Designing a nanobody against a bacterial response regulatory domain

The target is a bacterial response regulatory domain-containing protein: MRILVVDDSEPVREMLRMVLRSLGHEVVAAAGTGEEALAAYAQAHPDLVTLDISLPDISGVEVLRRLRALDPKARVIVITGNNSAVLAEQVRSLGALHLIEKPCGPAELMKALALVEGEPPA

The starting nanobody, numbered sequentially along its chain, is: QVQLVESGGGLVQAGGSLRLSCTASGYVFRIKLMAWYRQAPGKERELVAAISRLGTILYADSVKGRFTISRDNTKNTVSLQMDSLKPEDTAVYYCNARRLDRSTLIVFEFWGQGTQVTVSS

In silico complex, binder last:
């Protein structure tokens, strides 16, 4: 898949790039802020977005809302360090395909991507 | 709602080979991920290999190059070909399957009963 990676941590973006490439995917863009993510989505036309909730400018929840408004077929996996039932329901209601917890390594990413492969957007 | 049955375990000499098989039955339509885990006595269960419905594969570093996972989506069967076996590969091997409920984001996970693999020197 062609993937947009969104995380405010440059080491995390690089780790995600390396792992996703090892799983046979292509990272077509990486963004460190919500505004960068929205711009990169419009230009790169990714198959999937991995989206961190904690971003320096706007919440990843708001980024998800805007991505889904911009493209109703947007495919998004949310990655968070604070998974609560409230957050899980919120991102589900906005059309996220899946939610995973930080920290996440190759096994957790492979498992998450395997679960959403071939699934249509919500 | 999903039942997993493993087969193919047994006793083998170091350097030998075994092939494990696991067949899923019941509500198998949305099984997205199948995997093999193993647990040696006194150790934690660890991932050995995983394969997605579309063929994405992950191996543990300790088995990479020696083990091969494959999947038959028509038969809902996952297999693990284990070559160049070592005594440290001795463990109970468990089949695992996962599916996602898209409406709730709940992951359903299913385990087999396990099959013993013993590698003697």
């Amino acid at each position: 898949m062609r993937i947009l990676v969104v995380d405010d941590s440059e080491p995390v973006r690089e780790m995600l790039r390396m792992v996703l490439r090892s799983l046979g995917h292509e990272v077509v863009a990486a963004a460190g802020t919500g505004e960068e993510a929205l711009a990169a989505y419009a230009q790169a036309h990714p198959d999937l977005v991995t989206l961190d909730i904690s971003l320096p400018d706007i919440s990843g929840v708001e980024v998800l809302r805007r991505l889904r408004a911009l493209d109703p077929k947007a495919r998004v996996i949310v990655i968070t360090g604070n998974n609560s039932a409230v957050l899980a329901e919120q991102v589900r209601s906005l059309g996220a395909l899946h939610l995973i917890e930080k920290p996440c390594g190759p096994a957790e990413l492979m498992k998450a991507l395997a679960l959403v492969e071939g699934e249509p957007p919500a | 709602q999903v039942q997993l049955v493993e087969s193919g375990g047994g006793l083998v000499q170091a350097g030998g080979s075994l092939r494990l098989s696991c067949t899923a039955s019941g509500y198998v339509f949305r099984i997205k991920l199948m995997a093999w885990y193993r647990q040696a006595p006194g150790k934690e269960r660890e991932l050995v290999a995983a394969i997605s419905r579309l063929g994405t594969i992950l191996y543990a570093d300790s088995v990479k190059g020696r083990f091969t996972i494959s999947r038959d989506n028509t038969k809902n069967t996952v297999s693990l070909q284990m070559d160049s076996l070592k005594p440290e590969d001795t463990a109970v091997y468990y089949c695992n399957a996962r599916r996602l409920d898209r409406s709730t984001l709940i992951v359903f996970e299913f385990w087999g009963q396990g099959t013993q693999v013993t590698v003697s020197s």

All structures and binding effects here are computed predictions, not measurements.

Q: Would the binder replacement T56W be expected to help or hurt the interaction?

A: Hurt. In the starting design, Thr56 of CDR2 rests against target Met110 and hydrogen-bonds to target Glu117. The mutant cannot be placed reliably, so we can only infer that a broad, rigid ring fits poorly here.

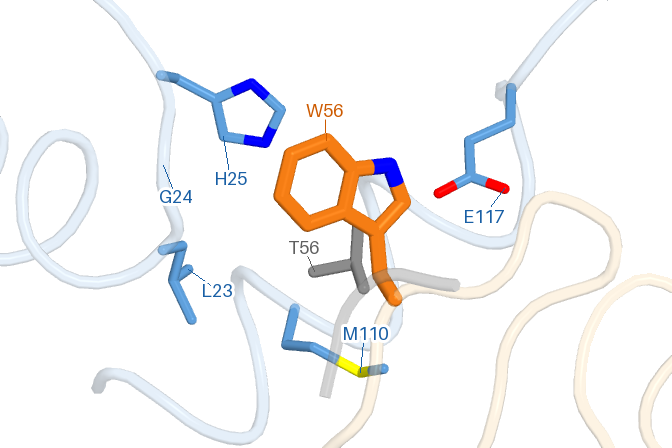
T56W, with the old side chain gray, the new one orange, and target residues including Leu23, Met110 and Glu117 blue. Here and below, any dashes link polar atoms that lie close in one sampled model; the description keeps to bonds found in a majority of the models.

Q: Is L58Q tolerated without loss of predicted affinity?

A: No, affinity drops in the model. Leu58, also in CDR2, covers target Pro106, Ala107 and Met110. Glutamine's position is uncertain, but a polar amide probably suits this nonpolar patch less well.

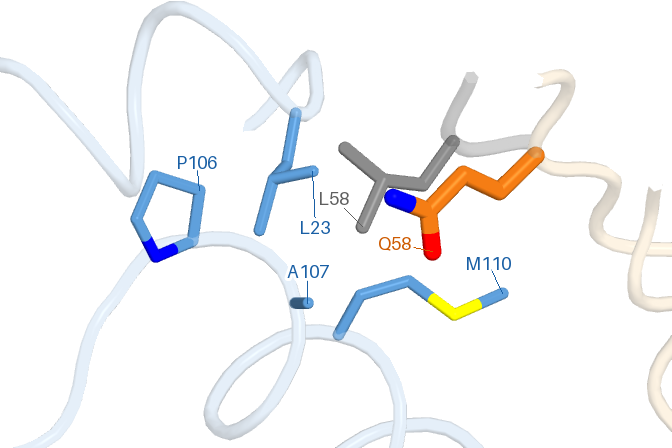
L58Q beside target Pro106, Ala107 and Met110.

Q: Frankly, is T56S bad news for modelled binding?

A: No, it is neutral news. Serine keeps threonine's hydroxyl and drops its methyl, which suggests that the methyl adds little, though the new contacts are unresolved. The starting design remains the running best.

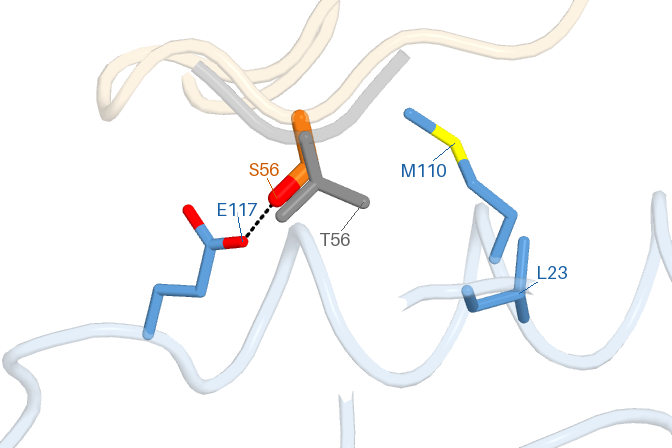
T56S near target Leu23, Met110 and Glu117.

Q: Is the I57V/L105Y mutant predicted to bind worse?

A: No, better, and it becomes the running best. In CDR2, Val57 only grazes target Leu23 and Met110, as isoleucine does. In CDR3, Leu105 skims target Arg92, Ala96 and Leu97, whereas Tyr105 lies against target Arg92, His98 and Leu99 and hydrogen-bonds to the Ala96 backbone. Binder Thr56 meanwhile loses its hydrogen bond to target Glu117. The contacts point toward tyrosine, with its broad ring and polar tip, but this mutant cannot separate the two replacements.

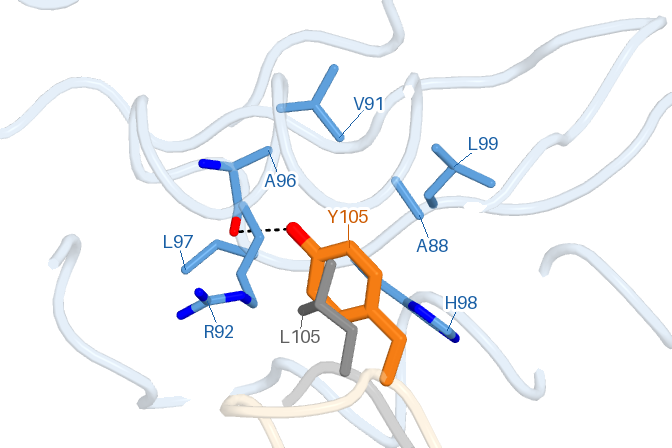
L105Y among target Arg92, Ala96, His98 and Leu99.

Q: How would you characterise the computed outcome of V57L?

A: Essentially unchanged binding. Either side chain only brushes target Leu23 and Met110, so the extra carbon seems to find nothing useful. The binder keeps Val57.

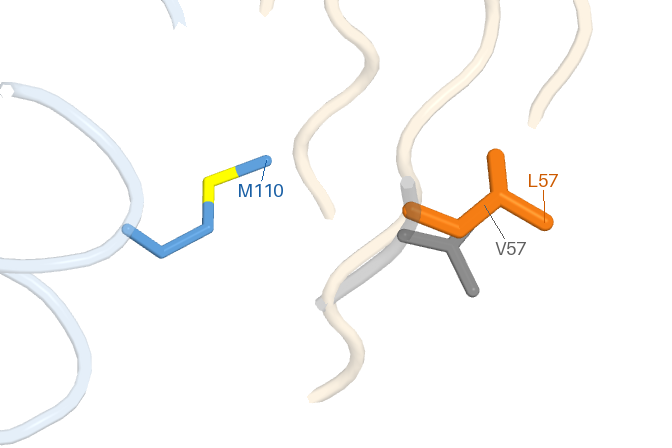
V57L with target Met110.

Q: Would S103A/Y105H help or hurt the predicted interaction?

A: Hurt. Ser103 of CDR3 hydrogen-bonds to target Arg92 through its backbone, which alanine could also do. Histidine is shorter than Tyr105 and may fail to reach the backbone of target Ala96. With two replacements and no dependable structure, the blame stays unassigned.

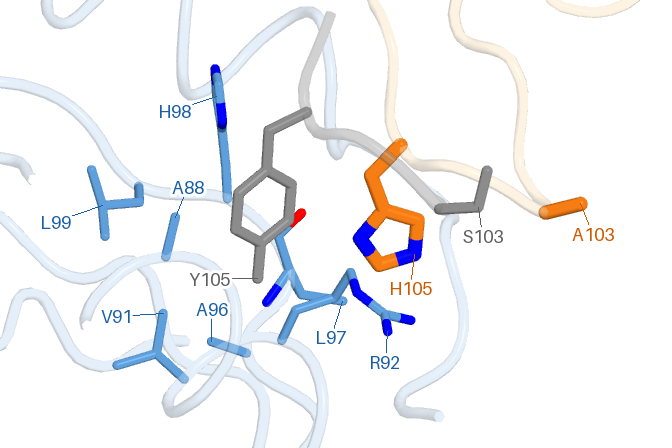
S103A/Y105H laid onto the earlier design's pose, near target Arg92, Ala96 and His98.

Q: Is R98Y tolerated without loss of modelled affinity?

A: Yes, with predicted affinity about the same. Arg98 of CDR3 sits close to target Lys111, one positive charge beside another. Tyrosine removes that pairing and leans on the lysine, yet brings no gain, which the contacts do not explain. It is not carried forward.

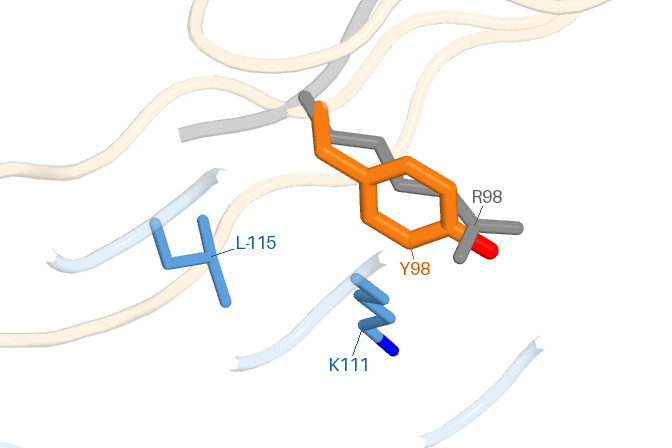
R98Y beside target Lys111 and Leu115.

Q: Honestly, is T56R/L58G bad news for binding?

A: Yes, predicted binding suffers badly. In the running best, Thr56 lightly touches target Leu23, Met110 and Glu117, while Leu58 sits against target Ala107 and Met110. Glycine removes that nonpolar side chain, and arginine brings a charge toward a largely greasy surface. Either could be costly, and the mutant's placement is too uncertain to say more.

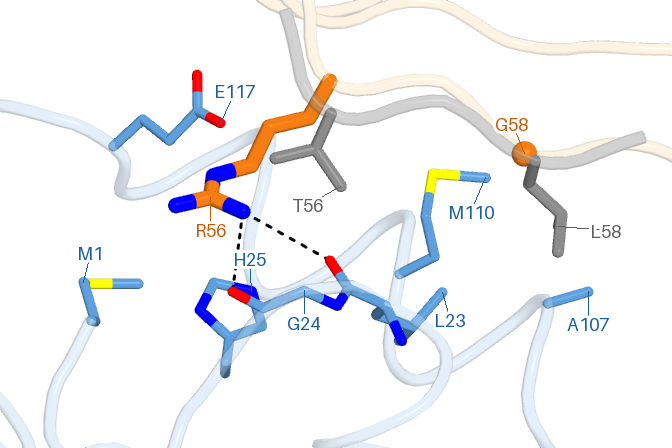
T56R/L58G with target Leu23, Ala107, Met110 and Glu117.

Q: Is the K32V/S52H mutant expected to bind worse?

A: Yes, far worse. Lys32 of CDR1 lies along target Leu115 and Glu119, forms a salt bridge with Glu119 and hydrogen-bonds to the Glu117 backbone. Ser52 of CDR2 nestles against target Ala114 and also bonds to Glu117. No trustworthy arrangement emerges for the mutant. Valine cannot supply the charge and histidine may crowd the site, but their shares of the loss are unknown.

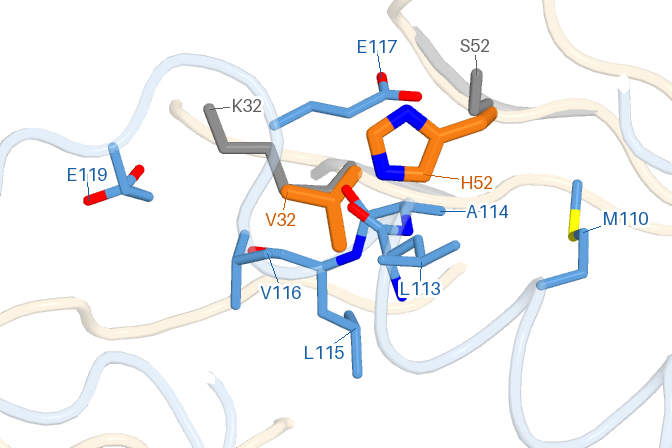
K32V/S52H laid onto the earlier design's pose, near target Ala114, Leu115, Glu117 and Glu119.

Q: Would S103E help or hurt the modelled interaction?

A: Hurt. Binder Ser103 holds target Arg92 by a backbone hydrogen bond, and a glutamate might seem a natural partner for that arginine. But a nearby opposite charge does not guarantee a salt bridge. The mutant's geometry is unresolved, and so is the cause of the loss.

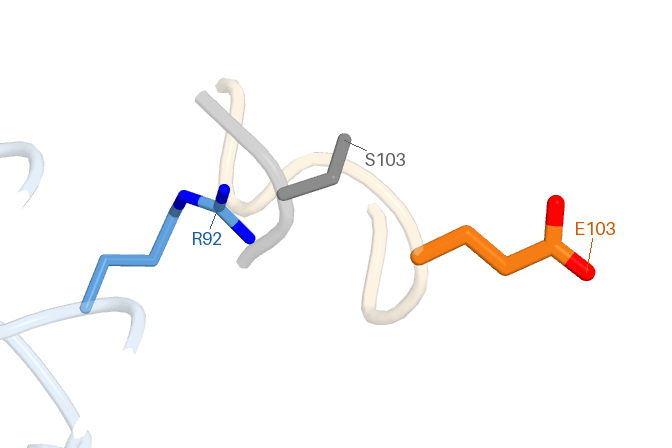
S103E laid onto the earlier design's pose, beside target Arg92.

Q: Is T104F tolerated without loss of affinity?

A: No, predicted affinity falls sharply. Thr104 of CDR3 hardly meets target Arg92, and phenylalanine cannot be located with confidence, so contacts offer no explanation. Perhaps threonine helps shape the loop that presents binder Tyr105.

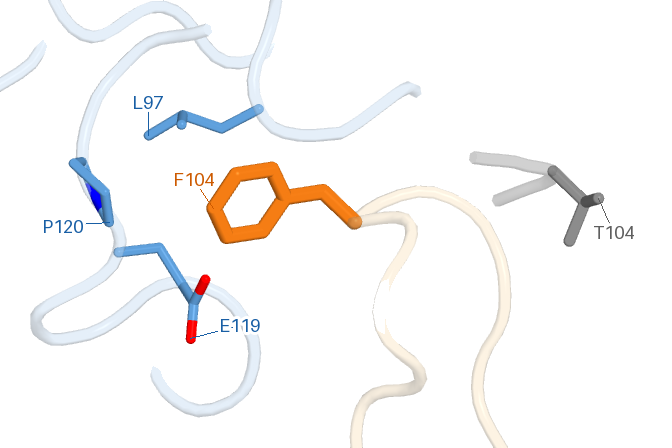
T104F laid onto the earlier design's pose, with target Leu97, Glu119 and Pro120.

Q: Plainly put, is R98Q bad news for binding?

A: No, very good news: predicted binding rises greatly, and this is the new running best. Binder Gln98 only skims target Lys111 and Leu115, and the positive charge facing Lys111 is gone. Binder Tyr105 also gains contact with target Val91 and a hydrogen bond to the Arg92 backbone. Relief of repulsion probably contributes, but tyrosine at position 98 removes the charge too without benefit, so glutamine's slimmer, flexible, polar side chain seems to matter as well.

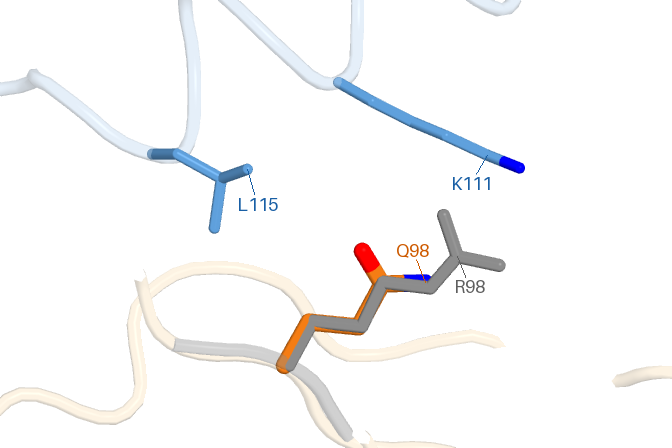
R98Q beside target Lys111 and Leu115.

Q: Is the S52T mutant predicted to bind worse?

A: Yes, much worse. Like serine, binder Thr52 touches target Ala114 and hydrogen-bonds to Glu117, but binder Ala50 loses contact with target Met110. The added methyl may disturb a tight fit, although so small a change in contacts hardly accounts for so large a loss.

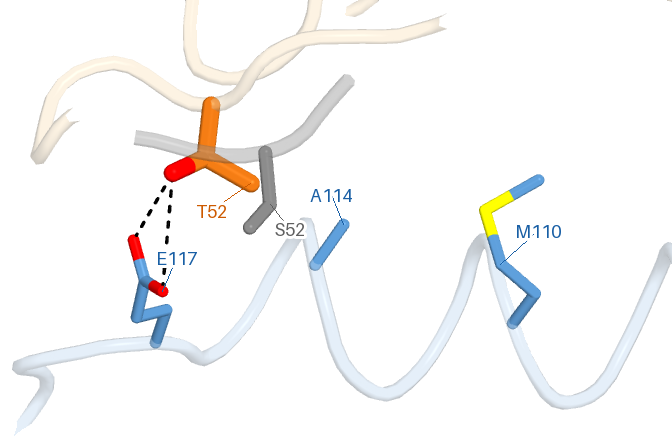
S52T near target Met110, Ala114 and Glu117.

Q: How would you characterise the computed outcome of L54R/L100I?

A: Severely impaired binding. In CDR2, Arg54 still lies against target Glu117 but lacks the backbone hydrogen bond that Leu54 makes to it. In CDR3, Leu100 presses on target His98 and Leu115, whereas Ile100 just grazes Leu115 and Glu119. Binder Lys32 also stops packing against target Glu119, and binder Tyr105 loses its contact with target Val91 and its bond to the Arg92 backbone. The disturbance appears to spread, and either replacement could be its source.

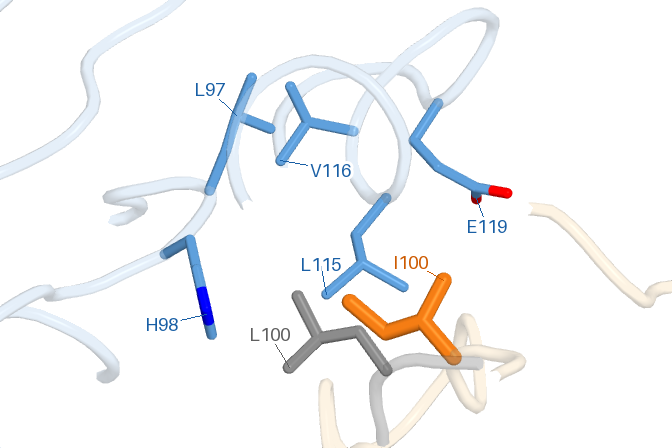
L100I among target His98, Leu115 and Glu119.

Q: Would Y105L help or hurt the predicted interaction?

A: Hurt. Binder Tyr105 spans target Val91, Arg92, Leu97, His98 and Leu99 and hydrogen-bonds to the backbones of Arg92 and Ala96. Leucine, with neither ring nor hydroxyl, keeps only the packing against Arg92 and His98. Because binder Val57 stays in place, this reversal shows that tyrosine contributes in its own right.

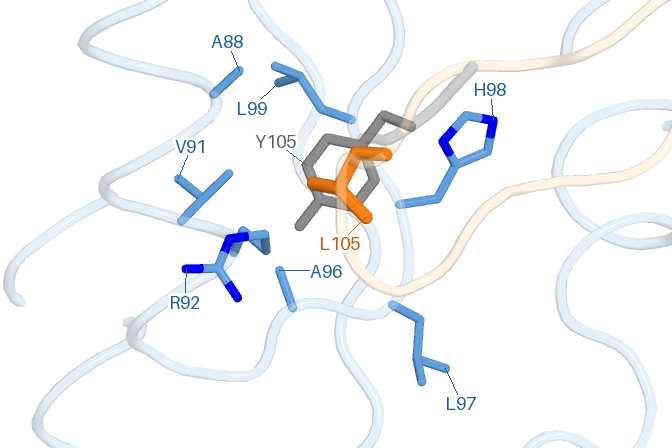
Y105L among target Val91, Arg92, Ala96, His98 and Leu99.

Q: Is T56M tolerated without loss of affinity?

A: Yes, and predicted affinity even improves, making this the running best. Binder Thr56 rests only on target Met110, while methionine reaches target Leu23, His25, Met110, Leu113 and Ala114, though binder Tyr105 lets go of target Leu97. A flexible, nonpolar chain plausibly fills a hollow that serine and threonine are too short for and rigid tryptophan fits poorly.

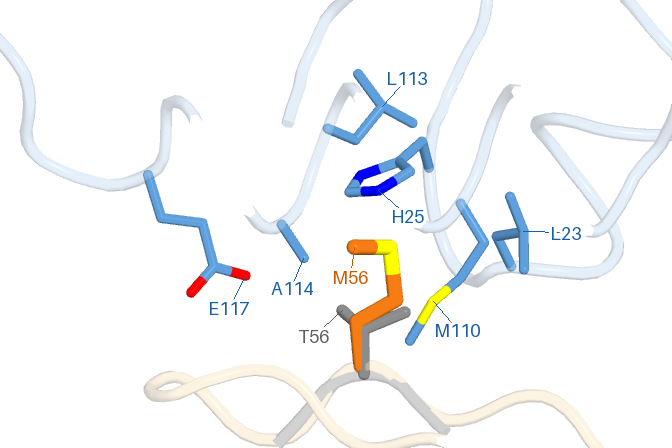
T56M among target Leu23, His25, Met110, Leu113 and Ala114.

Q: Frankly, is T104L bad news for binding?

A: Yes, modelled binding suffers. Binder Thr104 brushes target Arg92, and leucine finds no lasting contact. Elsewhere, binder Lys32 shifts its packing from target Glu119 to Ala114, binder Leu100 shifts from target His98 to Glu119, and binder Arg53 loses its backbone hydrogen bond to target Glu117. Together with T104F, this suggests that larger nonpolar residues here unsettle the loop.

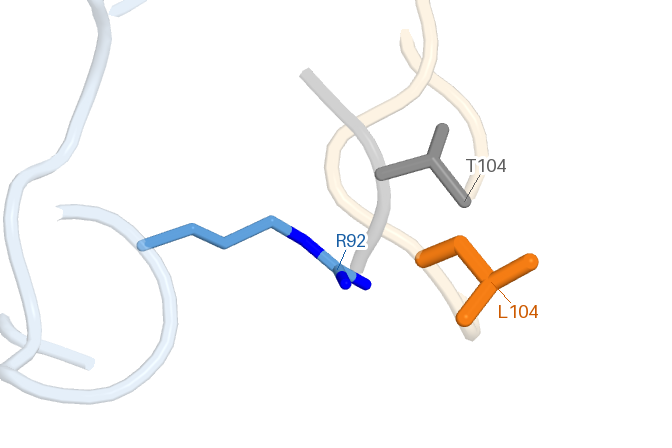
T104L near target Arg92, with the old binder laid onto the new pose.

The best design overall carries T56M/I57V/R98Q/L105Y. It is predicted to bind far better than the start, and its interface is modelled with confidence. Its sequence is: QVQLVESGGGLVQAGGSLRLSCTASGYVFRIKLMAWYRQAPGKERELVAAISRLGMVLYADSVKGRFTISRDNTKNTVSLQMDSLKPEDTAVYYCNAQRLDRSTYIVFEFWGQGTQVTVSS

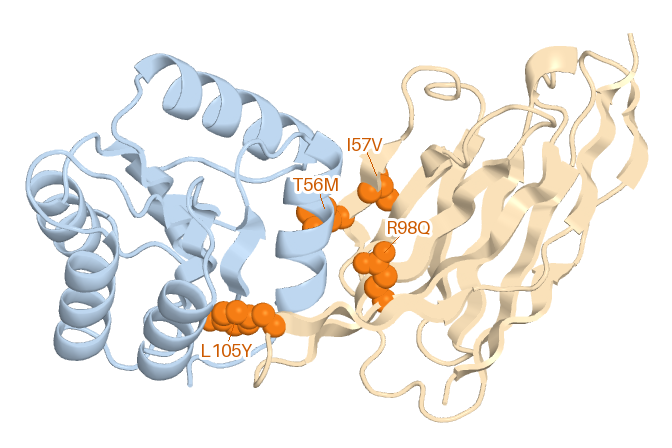
The whole final complex, with the target pale blue, the binder pale orange and the side chains that differ from the start as orange spheres.

The predictions favor a binder that covers the surface around target Met110 with nonpolar side chains: flexible methionine at 56 and leucine at 58, supported by binder Leu33 and Ala50. They favor tyrosine at binder position 105, offering a ring and hydrogen bonds to the target stretch from Val91 to Leu99, and neutral glutamine at 98, opposite target Lys111. Around target Leu115, Glu117 and Glu119, they favor keeping the binder's small Ser52 and its salt-bridging Lys32 and Arg102, along with Leu54 and Leu100, though of these only Ser52 is tested alone.

Binder position 57 appears indifferent among similar aliphatic residues. The predictions discourage even slight enlargement at 52, tryptophan at 56, a polar residue at 58, a positive charge at 98, glutamate at 103 and bulky nonpolar residues at 104, where threonine seems to matter despite scarcely meeting the target.